The target is the PCI domain of eukaryotic translation initiation factor 3 subunit C from Lodderomyces elongisporus.

Target sequence: FHQHINLELLECVYMTCSLLIEIPALASNKDPKRRNASLKSFKSKLEFHDRQYFTGPPESIKDHIVHASIALQKGDWSKAYNLLSSIKIWHLFPDHDNLLAMMKNQLQIEGLRTYIFTYKAVYSKLSISKLSSIFGLLQENVSEVLTQMIEKLDINGEVSGDYIVFTTDSQRS

Starting minibinder: MDFSDLTDDQIDELLEHGIDILPMYLKGDTEDARKQYKMFIDFFDDPDSDEEDIEELLELLRRRRQ

Predicted starting complex, target first:
Amino acid sequence: FHQHINLELLECVYMTCSLLIEIPALASNKDPKRRNASLKSFKSKLEFHDRQYFTGPPESIKDHIVHASIALQKGDWSKAYNLLSSIKIWHLFPDHDNLLAMMKNQLQIEGLRTYIFTYKAVYSKLSISKLSSIFGLLQENVSEVLTQMIEKLDINGEVSGDYIVFTTDSQRS
Amino acid sequence: MDFSDLTDDQIDELLEHGIDILPMYLKGDTEDARKQYKMFIDFFDDPDSDEEDIEELLELLRRRRQ
Repeated sequence: FHQHINLELLECVYMTCSLLIEIPALASNKDPKRRNASLKSFKSKLEFHDRQYFTGPPESIKDHIVHASIALQKGDWSKAYNLLSSIKIWHLFPDHDNLLAMMKNQLQIEGLRTYIFTYKAVYSKLSISKLSSIFGLLQENVSEVLTQMIEKLDINGEVSGDYIVFTTDSQRS
Repeated sequence: MDFSDLTDDQIDELLEHGIDILPMYLKGDTEDARKQYKMFIDFFDDPDSDEEDIEELLELLRRRRQ
């Protein structure tokens, strides 16, 4: 009884960490060798849900987290947050109100990162004010995230005025 | 290894580490949290993991908290 609650909370913490770390990584990494370095168990759970016919809302903690992962892959941070925050077992977490507030902010950030990784090859530039609106982040926070991505060489580009402008490296075929 | 194979004491100790690691990641200290997460995941993704491997994982996690 007590054991089942602790096991459920452990699984909840573990899979939430998986979501926050692996979803942007999957979006950024099209190299099969790098994708194979991602968490295989988490990828297997995502592939399992893709093959199943689901007509109802998620019931289990694992279902909530997998559906939140799918939402985050599409850049839908608010749906991901609503699913994760609805998990009642978080109330057993120390300072859970602060935890959920930090989780919301991090989902907005990781949603933004996932969107940029997905669409950097499609657009020559994106409006920071529009990104701020889509992801519910202050414009200076969006600029900070984008600048860090450029500094870490995650993307090639420059923040200029109200835009992130993507630069094209030489392509090899 | 399945979470259901763990003893109550092992679940409790792993949970204490997980309670620490998640807020560290959410505060932006992601490199240390990512390393701890990786150790966690490598253990559970390995079908050959056993009781001696669980104790080794717990010892590694204890050292990173210091």

All structures and binding outcomes here are computed predictions, and none has been measured.

Round 1 changes binder Phe3 to Tyr, Tyr25 to Met and Tyr37 to Arg. On the target, Phe3 touches Leu7, Leu10, Glu11 and Tyr14, Tyr25 covers Leu20 and Ile21, and Tyr37 meets Cys17. Predicted binding comes out weaker than for the start. Arg37 gains a salt bridge to target Glu110, but the binder shifts and Met25 loses the hydrophobic patch, which may outweigh it.

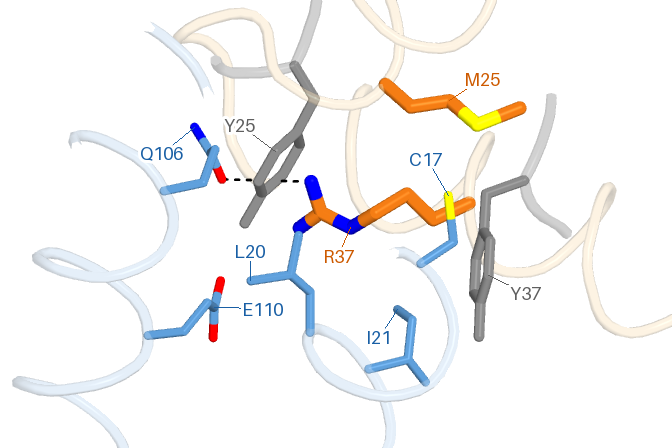
Tyr37 to Arg and Tyr25 to Met, with the old binder overlaid on the new pose, old side chains gray, new ones orange, and target Cys17, Leu20, Ile21 and Glu110 blue. Dashes in these pictures mark polar contacts in a single prediction; some don't hold up in repeat predictions, and the text doesn't count them.

Round 2 changes Leu14 to Glu, where the binder's first helix rests on target Leu10. This worsens predicted binding. No reliable bound arrangement emerges, so the cost of putting a charge against leucine is only a plausible explanation.

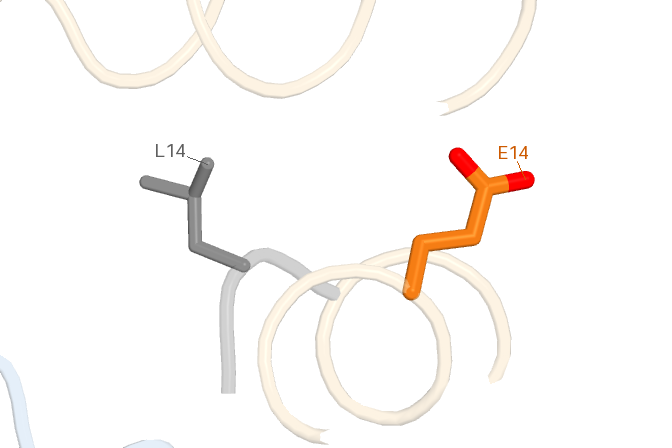
Leu14 to Glu, with the old binder overlaid on the new pose.

Round 3 takes binder Tyr25 to Trp, over target Leu20 and Ile21. The modelled interaction is weaker than that of the running best. Trp keeps those partners and adds target Cys17, but binder Phe3 and Leu22 each lose some packing. The larger ring may disturb how the rest is seated.

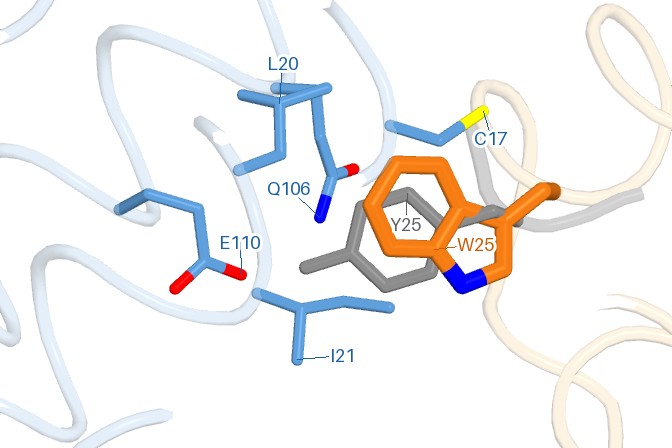
Tyr25 to Trp beside target Cys17, Leu20 and Ile21.

Round 4 pairs binder Lys27 to Gln with Ile41 to Arg. The old residues touch target Met102 and Tyr14, respectively. The predicted consequence is little difference. Gln27 keeps its partner and Arg41 forms a salt bridge with target Glu22, perhaps offset by packing lost at binder Ile19 and Leu22.

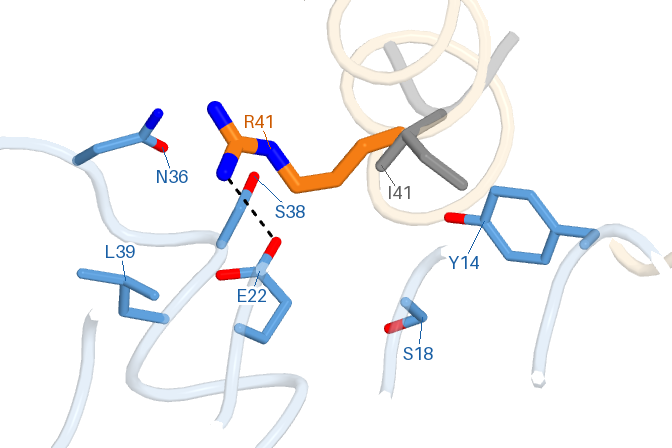
Ile41 to Arg near target Tyr14, Glu22 and Ser38.

Round 5 changes Tyr37 to Phe in the binder's second helix, against target Cys17. Predicted binding is probably weaker than for the running best. The ring now also reaches target Ile21, while binder Tyr25 leaves target Leu20. Removing the hydroxyl may alter how the two rings settle.

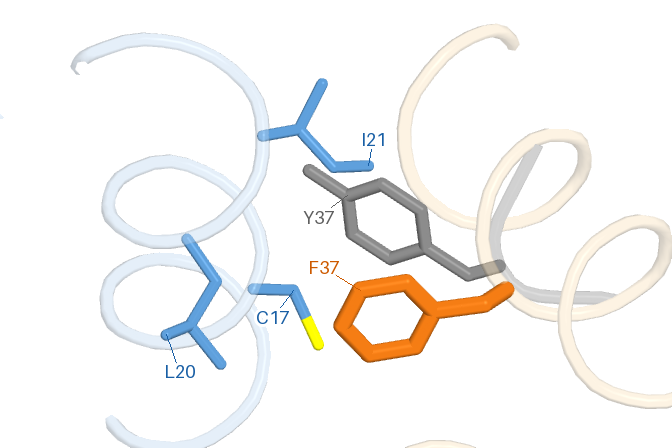
Tyr37 to Phe near target Cys17, Leu20 and Ile21, with the old binder overlaid on the new pose.

For round 6, consider binder Ile41 to Leu, next to target Tyr14. It worsens computed binding. Leu touches target Ser38 instead, and binder Phe3, Ile19 and Leu22 lose contacts. Since the side chains are isomers, shape is the likely cause.

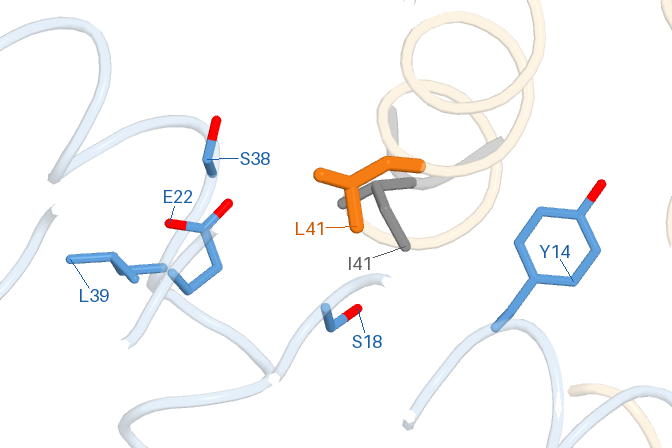
Ile41 to Leu near target Tyr14 and Ser38.

Round 7 changes Pro23 to Phe in the binder's first helix, where proline touches target Phe93. The predicted interaction is far stronger, and this becomes the running best. Phe23 lies against target Phe93, Leu99 and Met102. Covering this hydrophobic patch may help, as may removing a proline, which cannot donate a helical backbone hydrogen bond.

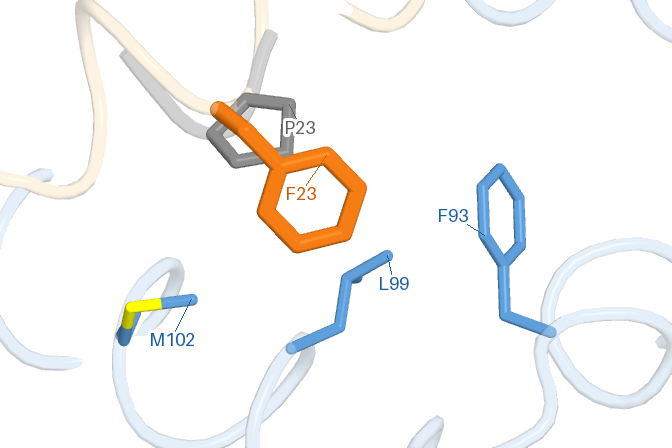
Pro23 to Phe beside target Phe93, Leu99 and Met102.

Round 8 combines binder Ser4 to Glu with Ile41 to Arg. Neither old residue now has a steady target partner. The predicted result is a gain, and both substitutions carry forward. Glu4 makes no lasting contact, while Arg41 pairs with target Glu22 and binder Tyr37 picks up target Tyr14. The salt bridge is a likely contributor, though it brought no net gain in round 4.

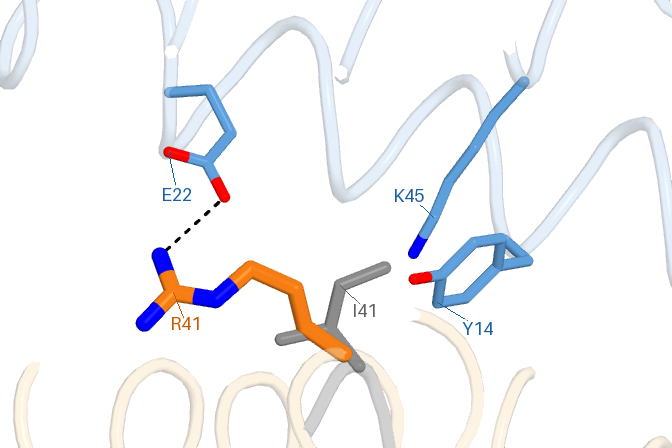
Ile41 to Arg near target Tyr14, Glu22 and Lys45.

Round 9 changes binder Asp8 to Pro, Ile11 to Gln and Tyr25 to Phe. On the target, Asp8 touches Gln3, Ile11 touches Asn6 and Leu7, and Tyr25 now spans Leu20, Ile21, Gln106 and Glu110, hydrogen bonding to the last. Predicted binding comes out about equal, so the running best stays. Pro8 grazes its partner, Gln11 moves to target Leu10, and Phe25 preserves the ring's packing. The ring seems to matter more than its hydroxyl.

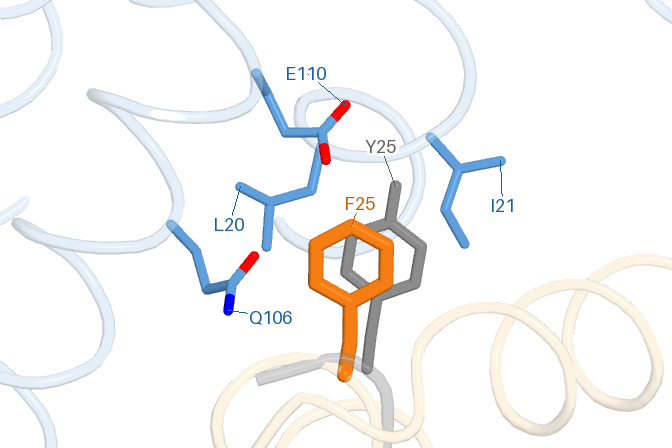
Tyr25 to Phe among target Leu20, Ile21, Gln106 and Glu110.

Round 10 brings binder Asp2 to Lys, Asp8 to Pro and Arg63 to Glu. Only Asp8 has a steady partner, target Gln3. The set leaves predicted binding essentially alone and is not kept. Pro8 retains that contact, Lys2 brushes target Phe48, and Glu63 stays unengaged, so the charge reversals are probably too peripheral to matter.

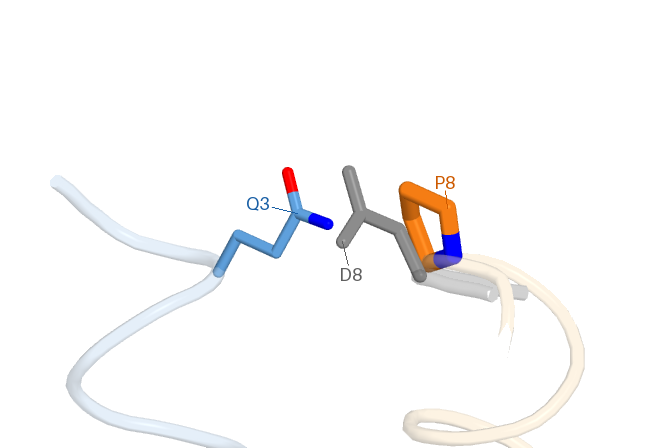
Asp8 to Pro beside target Gln3.

Round 11 changes binder Asp12 to Ala, Glu16 to Asp and Phe40 to Ile. Asp12 hydrogen bonds to target Asn6, Glu16 has no steady partner, and Phe40 leans on target Tyr14. The modelled interaction is stronger, and all three join the running best. Ala12 gives up the hydrogen bond, Asp16 remains free, and Ile40 keeps the same partner. These contacts do not explain the gain.

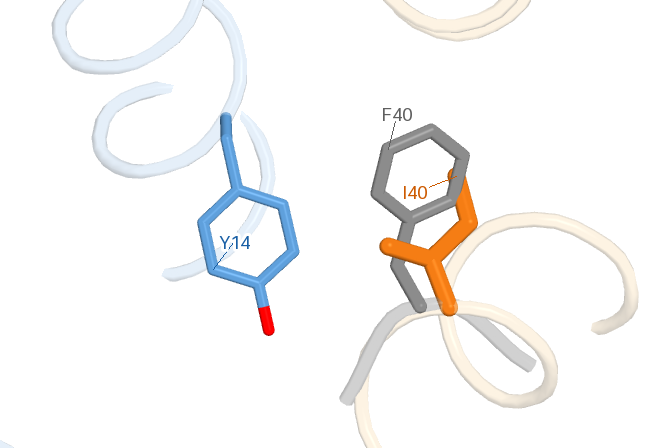
Phe40 to Ile beside target Tyr14.

Round 12 takes binder Gly18 to Val, Ile40 to Val and Asp50 to Thr. Gly18 skims target Val13 and Cys17, Ile40 touches target Tyr14, and Asp50 has no steady contact. The prediction shows no real difference, and the running best stands. Val18 meets target Leu10, Val13 and Tyr14, Val40 holds its partner, and Thr50 stays free. Extra contacts apparently need not add up to a benefit.

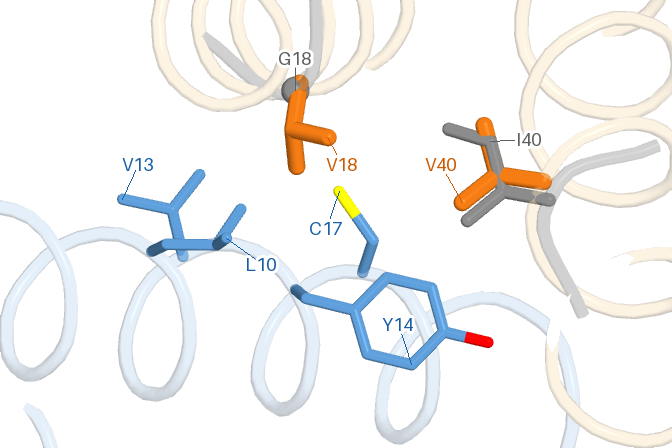
Gly18 to Val and Ile40 to Val near target Leu10, Val13, Tyr14 and Cys17.

Round 13 changes binder Phe3 to Leu and Tyr25 to Gln. Phe3 sits on target Leu10, Glu11 and Tyr14, and Tyr25 on target Leu20, Ile21, Gln106 and Glu110. Predicted binding comes out weaker. Leu3 relocates to target Leu7, Phe48 and His49, while Gln25 retains only target Leu20. Losing either ring could be responsible.

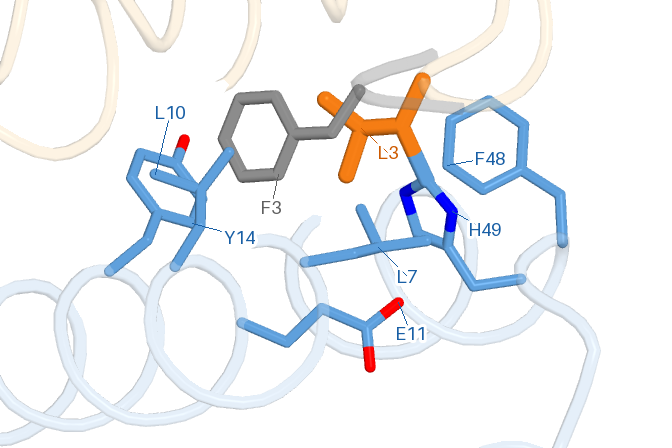
Phe3 to Leu near target Leu7, Leu10, Tyr14, Phe48 and His49.

For round 14, consider binder Leu22 to Tyr, at a position nestled against target Val13, Cys17 and Trp90. It worsens expected binding. Tyr keeps those neighbours and adds target Thr16 and Leu99, but a bulky ring with a polar tip may fit this largely hydrophobic site poorly. Binder Asp45 also loses its salt bridge to target Lys45.

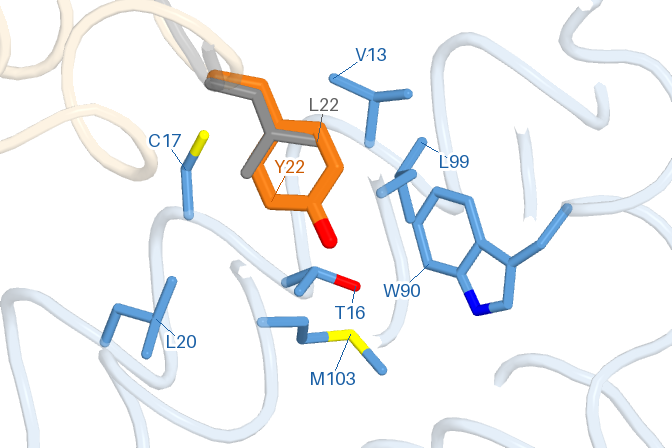
Leu22 to Tyr among target Val13, Thr16, Cys17, Trp90 and Leu99.

Round 15 changes binder Asp8 to Tyr, Tyr25 to Asn and Arg41 to Phe. The old residues engage target Gln3, the patch around Leu20 and Glu110, and Glu22, respectively. The predicted interaction is far weaker than that of the running best. Tyr8 adds target His2, Asn25 packs only against target Ile21, and Phe41 trades the salt bridge for target Tyr14 and Leu39. Losing both the ring at 25 and the charge pair is a likely cause.

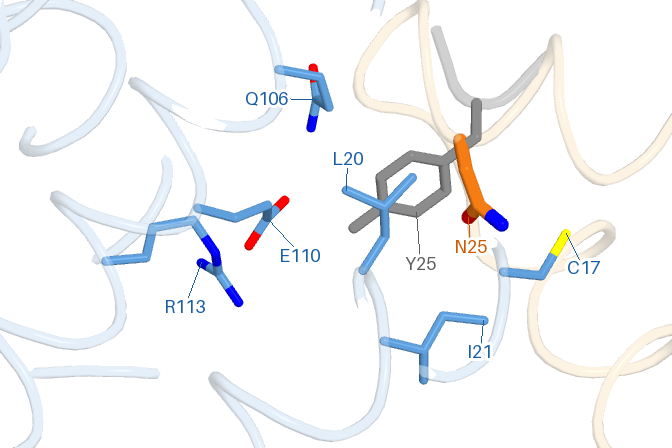
Tyr25 to Asn near target Leu20, Ile21, Gln106 and Glu110.

Round 16 combines binder Asp8 to Pro, Phe23 to Leu and Arg34 to Lys. On the target, Asp8 touches Gln3, Phe23 covers Phe93, Leu99 and Met102, and Arg34 rests on Ile21 near the like charges of Arg113 and Lys152. The predicted effect is about nil, and nothing is kept. Pro8 and Lys34 preserve their packing, while Leu23 only grazes target Leu99 and Met102. Round 7 may therefore owe much to removing proline, although Lys34 sitting clear of target Lys152 could mask a loss here.

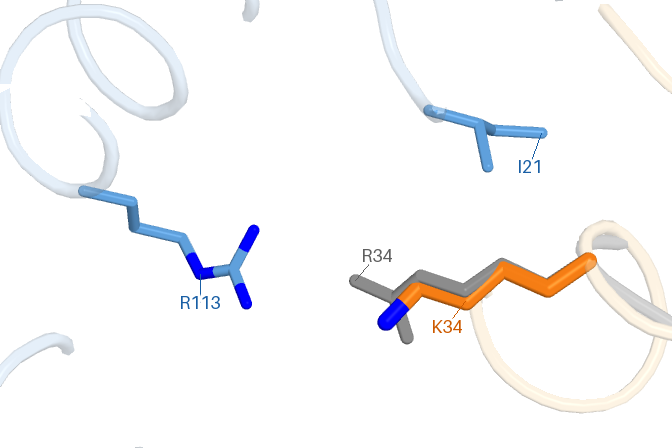
Arg34 to Lys beside target Ile21 and Arg113.

The best design overall comes from round 11 and is predicted to bind far better than the start. It carries Ser4 to Glu, Asp12 to Ala, Glu16 to Asp, Pro23 to Phe, Phe40 to Ile and Ile41 to Arg.

Final sequence: MDFEDLTDDQIAELLDHGIDILFMYLKGDTEDARKQYKMIRDFFDDPDSDEEDIEELLELLRRRRQ

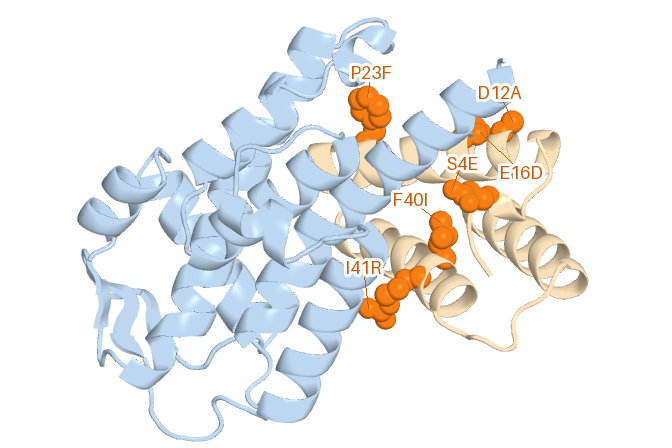
The final complex, with the target pale blue, the binder pale orange and side chains that differ from the start as orange spheres.

For this target, the predictions favor a hydrophobic face on the binder's first helix. Binder Leu14 and Leu15 cover target Leu10, Leu22 fits against target Val13, Cys17 and Trp90, and Ile19, Phe23 and Leu26 line the target surface from Phe93 to Gln106. Binder position 23 does best with a helix-compatible hydrophobic residue, Phe or apparently Leu. Position 25 favors Tyr or Phe over target Leu20 and Ile21. Binder Phe3 looks worth keeping, though it was never changed alone.

On the binder's second helix, the predictions favor Tyr37, which in the final model hydrogen bonds to target Ser18 and Glu22, along with Ile or Val at 40 against target Tyr14 and Arg41 opposite target Glu22. They argue against Glu at binder position 14, Tyr at 22, Pro at 23, Trp at 25 and Leu at 41, and, less directly, against giving up the ring at 25.